Side-chain swaps in a nanobody against a bacterial CSD domain-containing protein

The surface covered by the binder was a patch of strands and loops, made up largely of threonines, aliphatic residues and glycines. It belonged to a bacterial CSD (cold-shock domain) containing protein, and the binder was a 123-residue nanobody. Every structure and outcome here was computed, with nothing measured at the bench.

Target sequence: MPTGPVAAAPLGACEGTVATFDDPRGLGTVITATGITYPFHCANIADGSRSIEVGAGVRWQVVPGRLGRWEASDIRSSERNPQR

Starting nanobody: AVQLQASGGGFVQPGGSLRLSCAASGFTNDDIVMGWFRQAPGKEREFVSAILLRIGITYYADSVKGRFTISRDNSKNTVYLQMNSLRAEDTATYYCAAGEITPVIDEEYYDYWGQGTQVTVSS

Backbone model:
């Protein structure tokens, strides 16, 4: 259970990969490099597209979710930098 | 019915190599994780390695990083564990397991388990 700030600093953020995405239902799972998973709803994809590619590198914020489980929110691409 | 068939265990000297394999049948989708756990006598079963079959992402316990490599056969639901630089502490019964993608290090989330295969590292 995270005890520090989740939404503010990189220490509270997670990085990883989109492991699953069920496009018709808008539900997916992100997974960290250590194998910890967080469910997400497509409404939590930060660019508003409501769709995301399985295998994409992402970062997110861990928030309280349904059924007392942690979920991923504010899901953003972790690797795209147009300036480089 | 889902079935897992593990093989490849044996006896090897320290520093040697073995390759384990696990074939899965009966799954209806590729959003599965396949993994290896091991149990030495008198100890709890522990996570060794896992792979997400659809996208190929791999996970390793710290104790085996750099020495073990998990991989999959492109044709279907078969995974391999290449074990190099083996040590006496790697001696254990190795179990192949599979489940839906969820926390990959937690054996509670693996619904299907194969027969163990013994790996013995001894001089």

Residues are numbered sequentially along each chain, not by an antibody scheme. In the starting model, the binder's CDR1 loop rested Asp31 on target Thr20. In CDR2, Leu52 lay against target Ile31, Arg54 against target Val54, Ile55 against target Val54 and Gly55, and Ile57 against target Thr17. Binder Tyr59 covered target Ile31, Ala33, Thr34 and Gly35 and hydrogen-bonded to the backbone of Thr32. In CDR3, Ile101 met target Ala19 and Thr20, while Val104 sat on target Gly35 with a hydrogen bond between their backbones. Each mutant was built from, and compared with, the best design so far, called the working design.

The mutant with aspartate in place of Pro103 was compared with the starting nanobody, and its predicted binding was better. This CDR3 proline had only grazed target Gly35 and Thr37, whereas aspartate settled against Ile36 and hydrogen-bonded to the backbone of Thr37. A carboxylate can accept hydrogen bonds as a proline ring cannot, which probably contributed. The swap was kept.

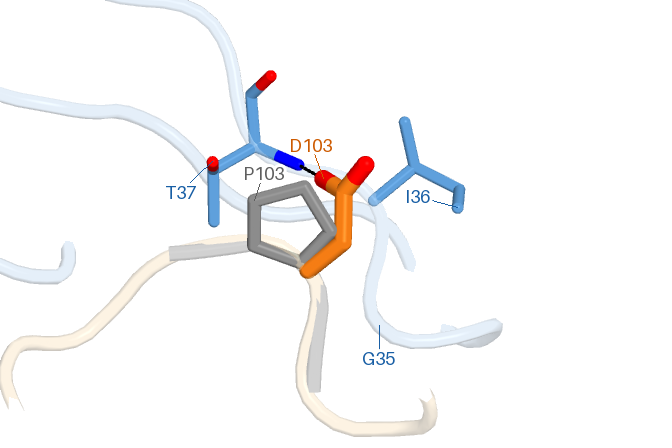
Aspartate in place of Pro103 beside target Gly35, Ile36 and Thr37, with the old side chain gray, the new one orange and the target's residues blue. Here and below, any dashes link polar atoms that lie close in one sampled model; some don't hold up in repeat predictions, and the text doesn't count them.

With leucine in place of Ile105, predicted affinity was about the same. The CDR3 isoleucine had brushed target Thr34, and leucine brushed Thr34 and Gly35. Reshaping a hydrophobic side chain so loosely engaged seemed to matter little, and isoleucine stayed.

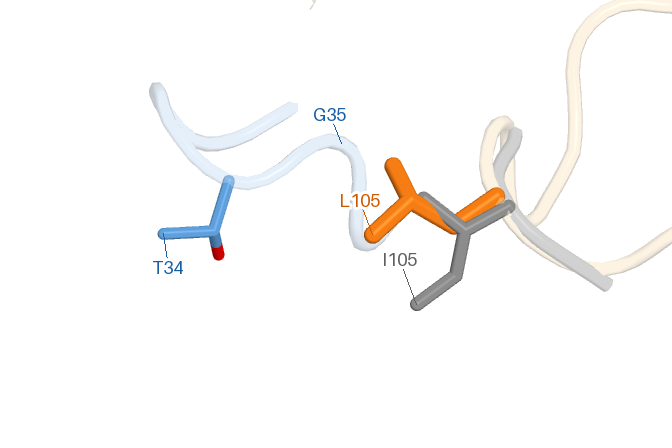
Leucine in place of Ile105, near target Thr34 and Gly35.

With phenylalanine in place of Arg54, tryptophan in place of Tyr59 and asparagine in place of Asp103, the modelled interaction was strongly disfavored. The old residues had engaged target Val54, the stretch from Ile31 to Gly35, and Ile36 and Thr37, respectively. The mutant could not be placed reliably, so no single swap could be blamed, and all three were dropped.

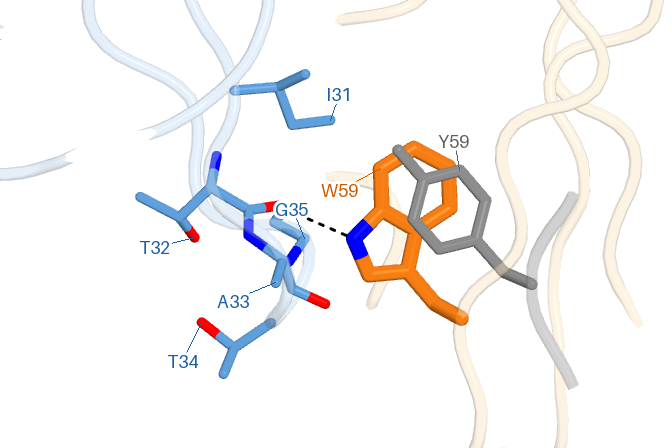
Tryptophan in place of Tyr59, with target Ile31 through Gly35.

For the binder carrying lysine in place of Tyr59, predicted association was far weaker than for the working design. Tyrosine had spread over target Ile31 and Ala33 through Gly35 while bonding to the Thr32 backbone. No dependable arrangement emerged with lysine, whose flexible, charged side chain was probably a poor cover for this uncharged patch. Tyrosine stayed.

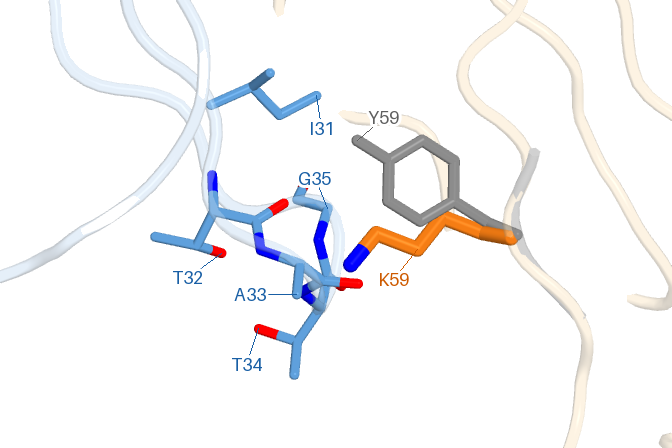
Lysine in place of Tyr59, laid onto the earlier design's pose beside target Ile31 through Gly35.

Glycine was put in place of Asp31, and the computed outcome was a decline in binding. The CDR1 aspartate had rested on target Thr20, which glycine scarcely reached, and binder Arg54 also lost its contact with target Val54. Removing the side chain may have both cost packing and loosened the neighboring loops. The swap was set aside.

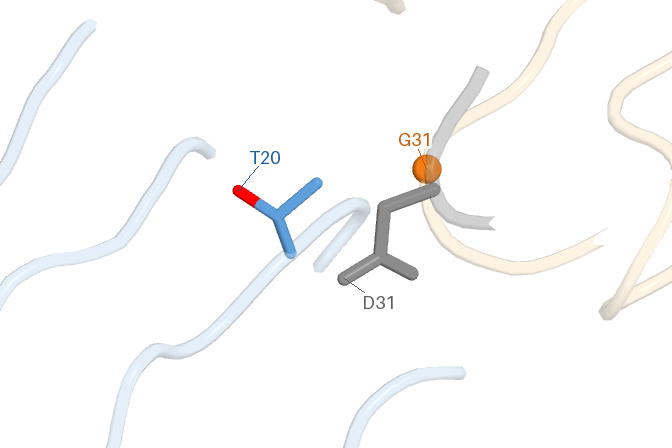
Glycine in place of binder Asp31, next to target Thr20.

The mutant with leucine in place of Asp103 was expected to bind less tightly than the working design. Aspartate had lain against target Ile36 and bonded to the Thr37 backbone, while the leucine mutant's position was uncertain. Leucine is of similar shape but its side chain cannot hydrogen-bond, which suggested that polarity mattered here. Aspartate was retained.

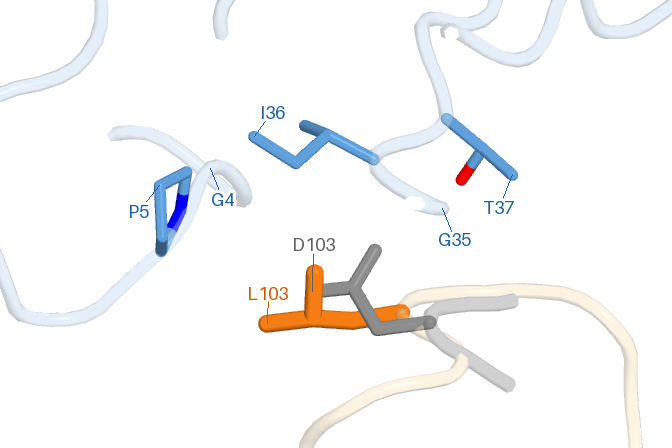
Leucine in place of Asp103, with target Gly4, Pro5, Gly35, Ile36 and Thr37.

Asparagine in place of Thr102 was assessed against the working design, and predicted binding was far better. This CDR3 threonine had made only glancing contact with target Ile31, Gly35 and Thr37. Asparagine formed a hydrogen bond to Thr37, plausibly because its amide reaches farther from the backbone than a threonine hydroxyl. It joined Asp103 in the working design.

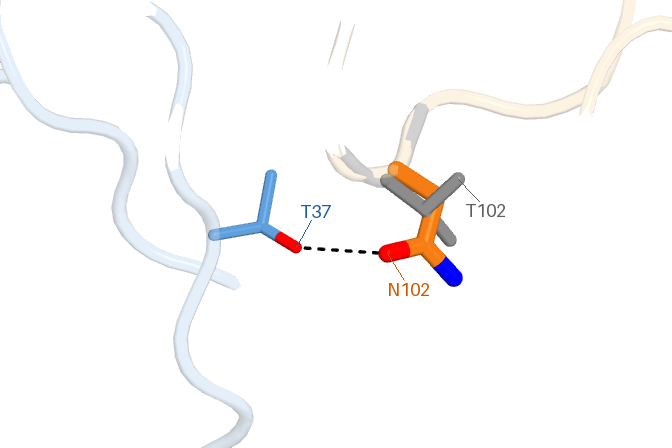
Asparagine in place of Thr102, beside target Thr37.

Where the binder had leucine in place of Ile57, methionine in place of Ile105 and glutamate in place of Asp106, its predicted affinity climbed. Leucine lay on target Thr17, as isoleucine had. Methionine skimmed target Thr34, where Ile105 by then had no lasting contact, and neither acid at position 106 engaged the target steadily. These contacts did not explain the gain or single out a swap. All three were carried forward.

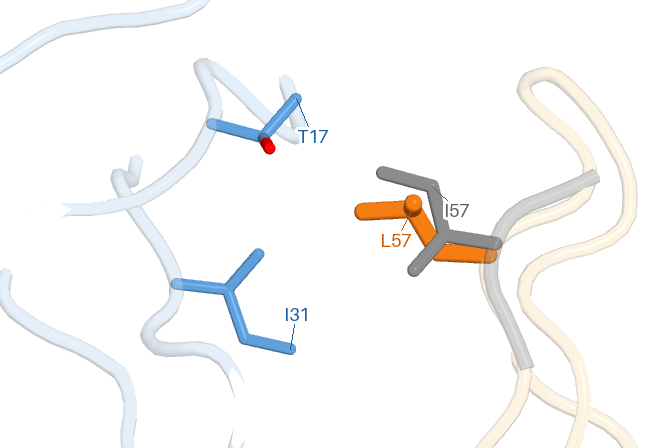
Leucine in place of Ile57, with target Thr17 and Ile31.

With glutamate in place of Tyr59, interaction with the target was predicted to be heavily disfavored. Tyrosine still covered target Ile31, Ala33, Thr34 and Gly35, although its bond to Thr32 was no longer seen. The mutant sat differently on the target, with glutamate just grazing target Trp70. As with lysine, the cost of burying a charge was a likely cause, and the swap was discarded.

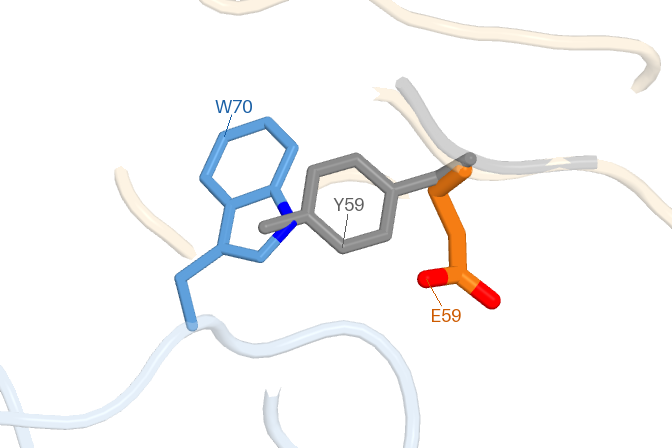
Glutamate in place of Tyr59 near target Trp70, with the old binder laid onto the new pose.

For the binder carrying leucine in place of Ile55, computed association was roughly on par with the working design. The CDR2 isoleucine at this stage leaned on target Gly55 alone, and leucine reached both Val54 and Gly55. The added contact brought no evident benefit, so isoleucine stayed.

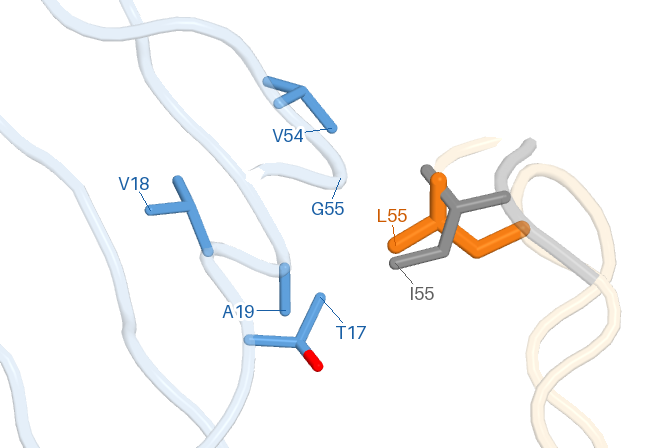
Leucine in place of Ile55, among target Thr17, Val18, Ala19, Val54 and Gly55.

Isoleucine was put in place of Tyr59, with essentially no change in predicted binding. It kept tyrosine's contacts with target Thr34 and Gly35 but not those with Ile31 and Ala33. Meanwhile, binder Leu57 moved from target Thr17 to Ile31, perhaps compensating. An aromatic ring thus seemed dispensable when aliphatic side chains shared the patch. The working design kept tyrosine.

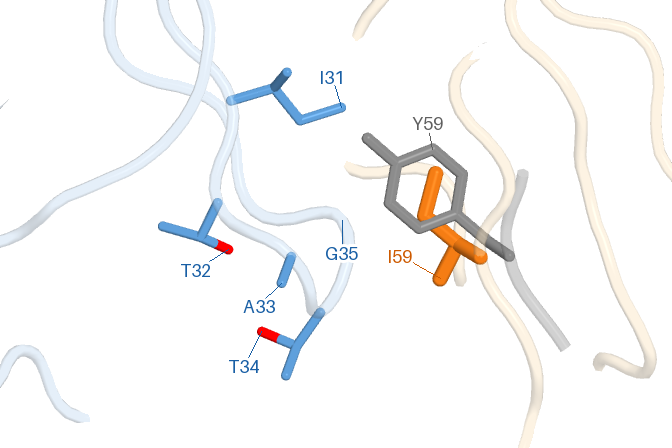
Isoleucine in place of Tyr59, alongside target Ile31 through Gly35.

The mutant with valine in place of Leu52, valine in place of Ile55 and asparagine in place of Tyr59 was expected to bind far less tightly. Val52 hardly reached target Ile31, on which leucine had rested, although Val55 met target Val54 as well as Gly55. Asn59 traded tyrosine's broad packing for a hydrogen bond to the backbone of target Ala33. Thinner hydrophobic cover over target Ile31 was a possible cause, but the swaps were not separated. None was kept.

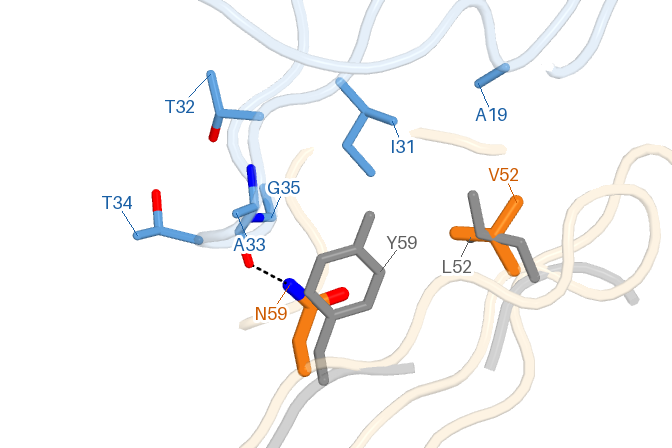
Asparagine in place of Tyr59 and valine in place of Leu52, with target Ala19 and Ile31 through Gly35.

A mutant with aspartate in place of Arg54, threonine in place of Leu57 and threonine in place of Asp103 was compared with the working design, and its predicted binding was far worse. Arg54 and Leu57 had lain on target Val54 and Thr17. Asp103 had met target Ile36 and by now bonded to both the backbone and side chain of Thr37. No trustworthy placement was found to show which change mattered, and the set was dropped.

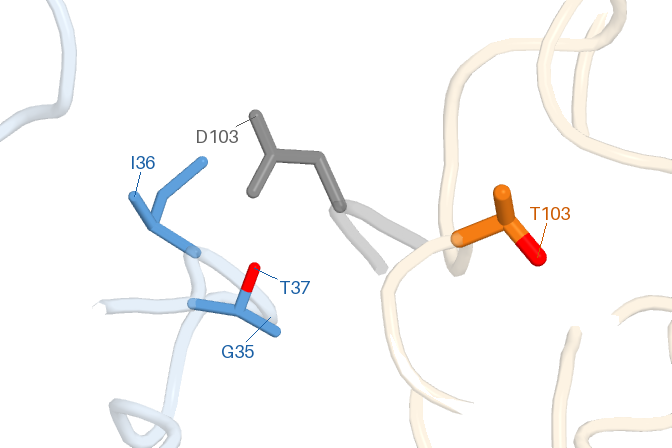
Threonine in place of Asp103, laid onto the earlier design's pose by target Gly35, Ile36 and Thr37.

Where the binder had threonine in place of Asp31, threonine in place of Ile101 and tyrosine in place of Asp103, predicted affinity fell steeply. The old residues had engaged target Thr20, Ala19, and Ile36 and Thr37, respectively, and the new complex was too uncertain to read. Tyrosine may have been too bulky to reproduce aspartate's hydrogen bonds, but either threonine could also have contributed. The working design stood.

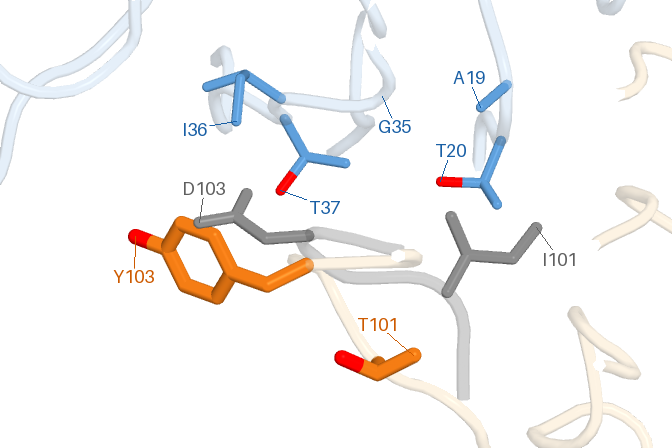
Tyrosine in place of Asp103 and threonine in place of Ile101, laid onto the earlier design's pose with target Ala19, Thr20 and Gly35 through Thr37.

With arginine in place of Met105, the modelled interaction was largely unaffected. Methionine had lightly touched target Thr34, and arginine hydrogen-bonded to that residue's backbone. Such a bond may only repay the cost of ordering a long side chain and displacing water. Methionine stayed.

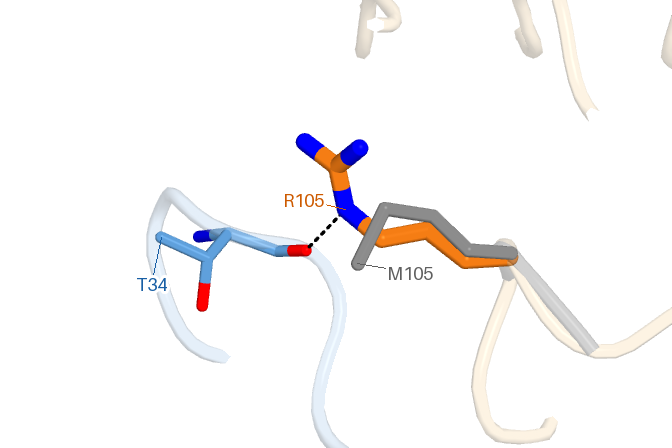
Arginine in place of Met105, beside target Thr34.

For the binder carrying methionine in place of Leu52, asparagine in place of Arg54 and arginine in place of Ile101, predicted association was much poorer than for the working design. The old side chains had rested on target Ile31, Val54 and Ala19, all nonpolar. An amide or a new charge might suit such partners badly, but without a credible model of the complex this remained conjecture. The swaps were not adopted.

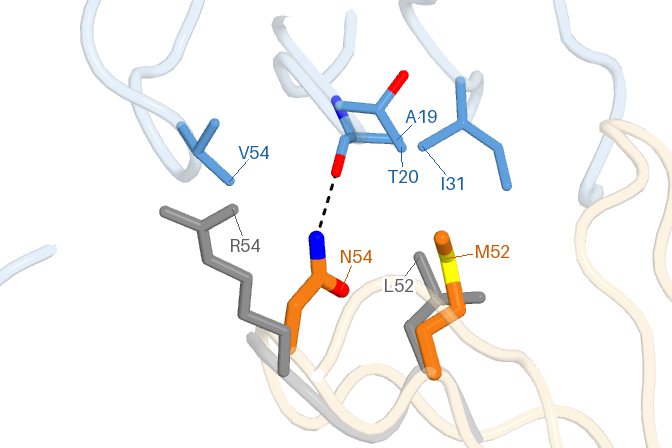
Methionine in place of Leu52 and asparagine in place of Arg54, with target Ala19, Thr20, Ile31 and Val54.

Proline was put in place of Arg54, and computed binding declined. Arginine had lain against target Val54, whereas proline held no lasting contact, and the adjacent binder Ile55 came away from target Gly55. Proline's short reach and constrained backbone may have altered how this part of CDR2 sat. Arginine was retained.

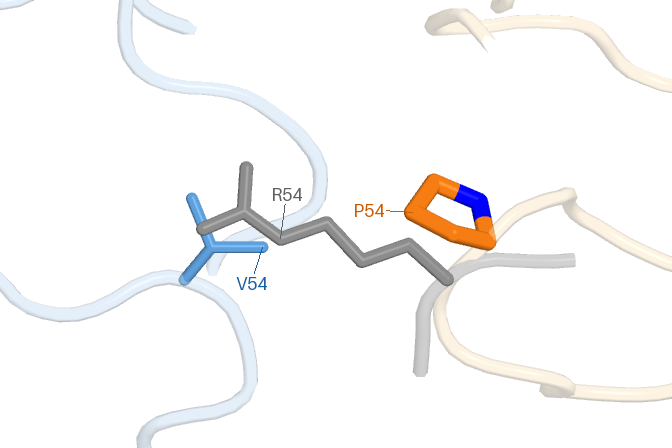
Proline in place of binder Arg54, near target Val54.

The best design overall had leucine in place of Ile57, asparagine in place of Thr102, aspartate in place of Pro103, methionine in place of Ile105 and glutamate in place of Asp106. Its predicted binding was far better than that of the starting nanobody, though the interface was modelled with only moderate confidence.

Final nanobody: AVQLQASGGGFVQPGGSLRLSCAASGFTNDDIVMGWFRQAPGKEREFVSAILLRIGLTYYADSVKGRFTISRDNSKNTVYLQMNSLRAEDTATYYCAAGEINDVMEEEYYDYWGQGTQVTVSS

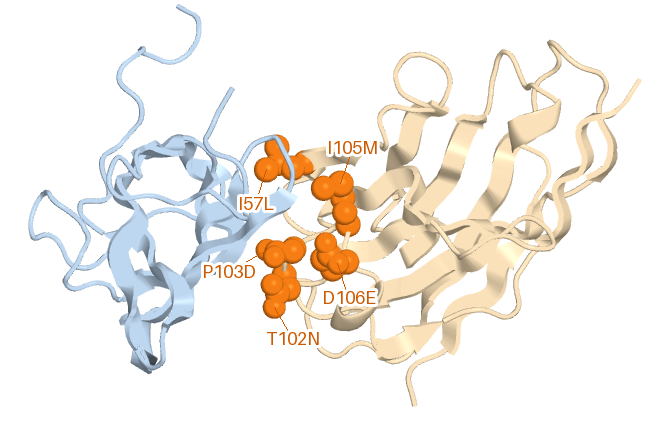
The whole final complex, with the target pale blue, the binder pale orange and the side chains that differ from the start as orange spheres.

The predictions favored a binder that met target Thr37 with short polar side chains from CDR3. Asn102 and Asp103 each helped as single swaps, and both hydrogen-bonded to that residue, next to the backbone bond between binder Val104 and target Gly35. Elsewhere the favored design relied on packing: Leu52 on target Ile31, Ile55 on target Gly55, Leu57 on target Thr17 and Ile101 on target Ala19. Binder position 59 did best with a hydrophobic side chain, tyrosine or isoleucine, over target Thr34 and Gly35. Asp31 and Arg54 supplied the reach to target Thr20 and Val54, while binder position 55 also accepted leucine and position 105 tolerated varied chemistry.

The predictions argued against a charge of either sign at binder position 59, leucine at 103, glycine at 31 and proline at 54. They also argued against replacing several established contact residues at once, since every such mutant fared far worse.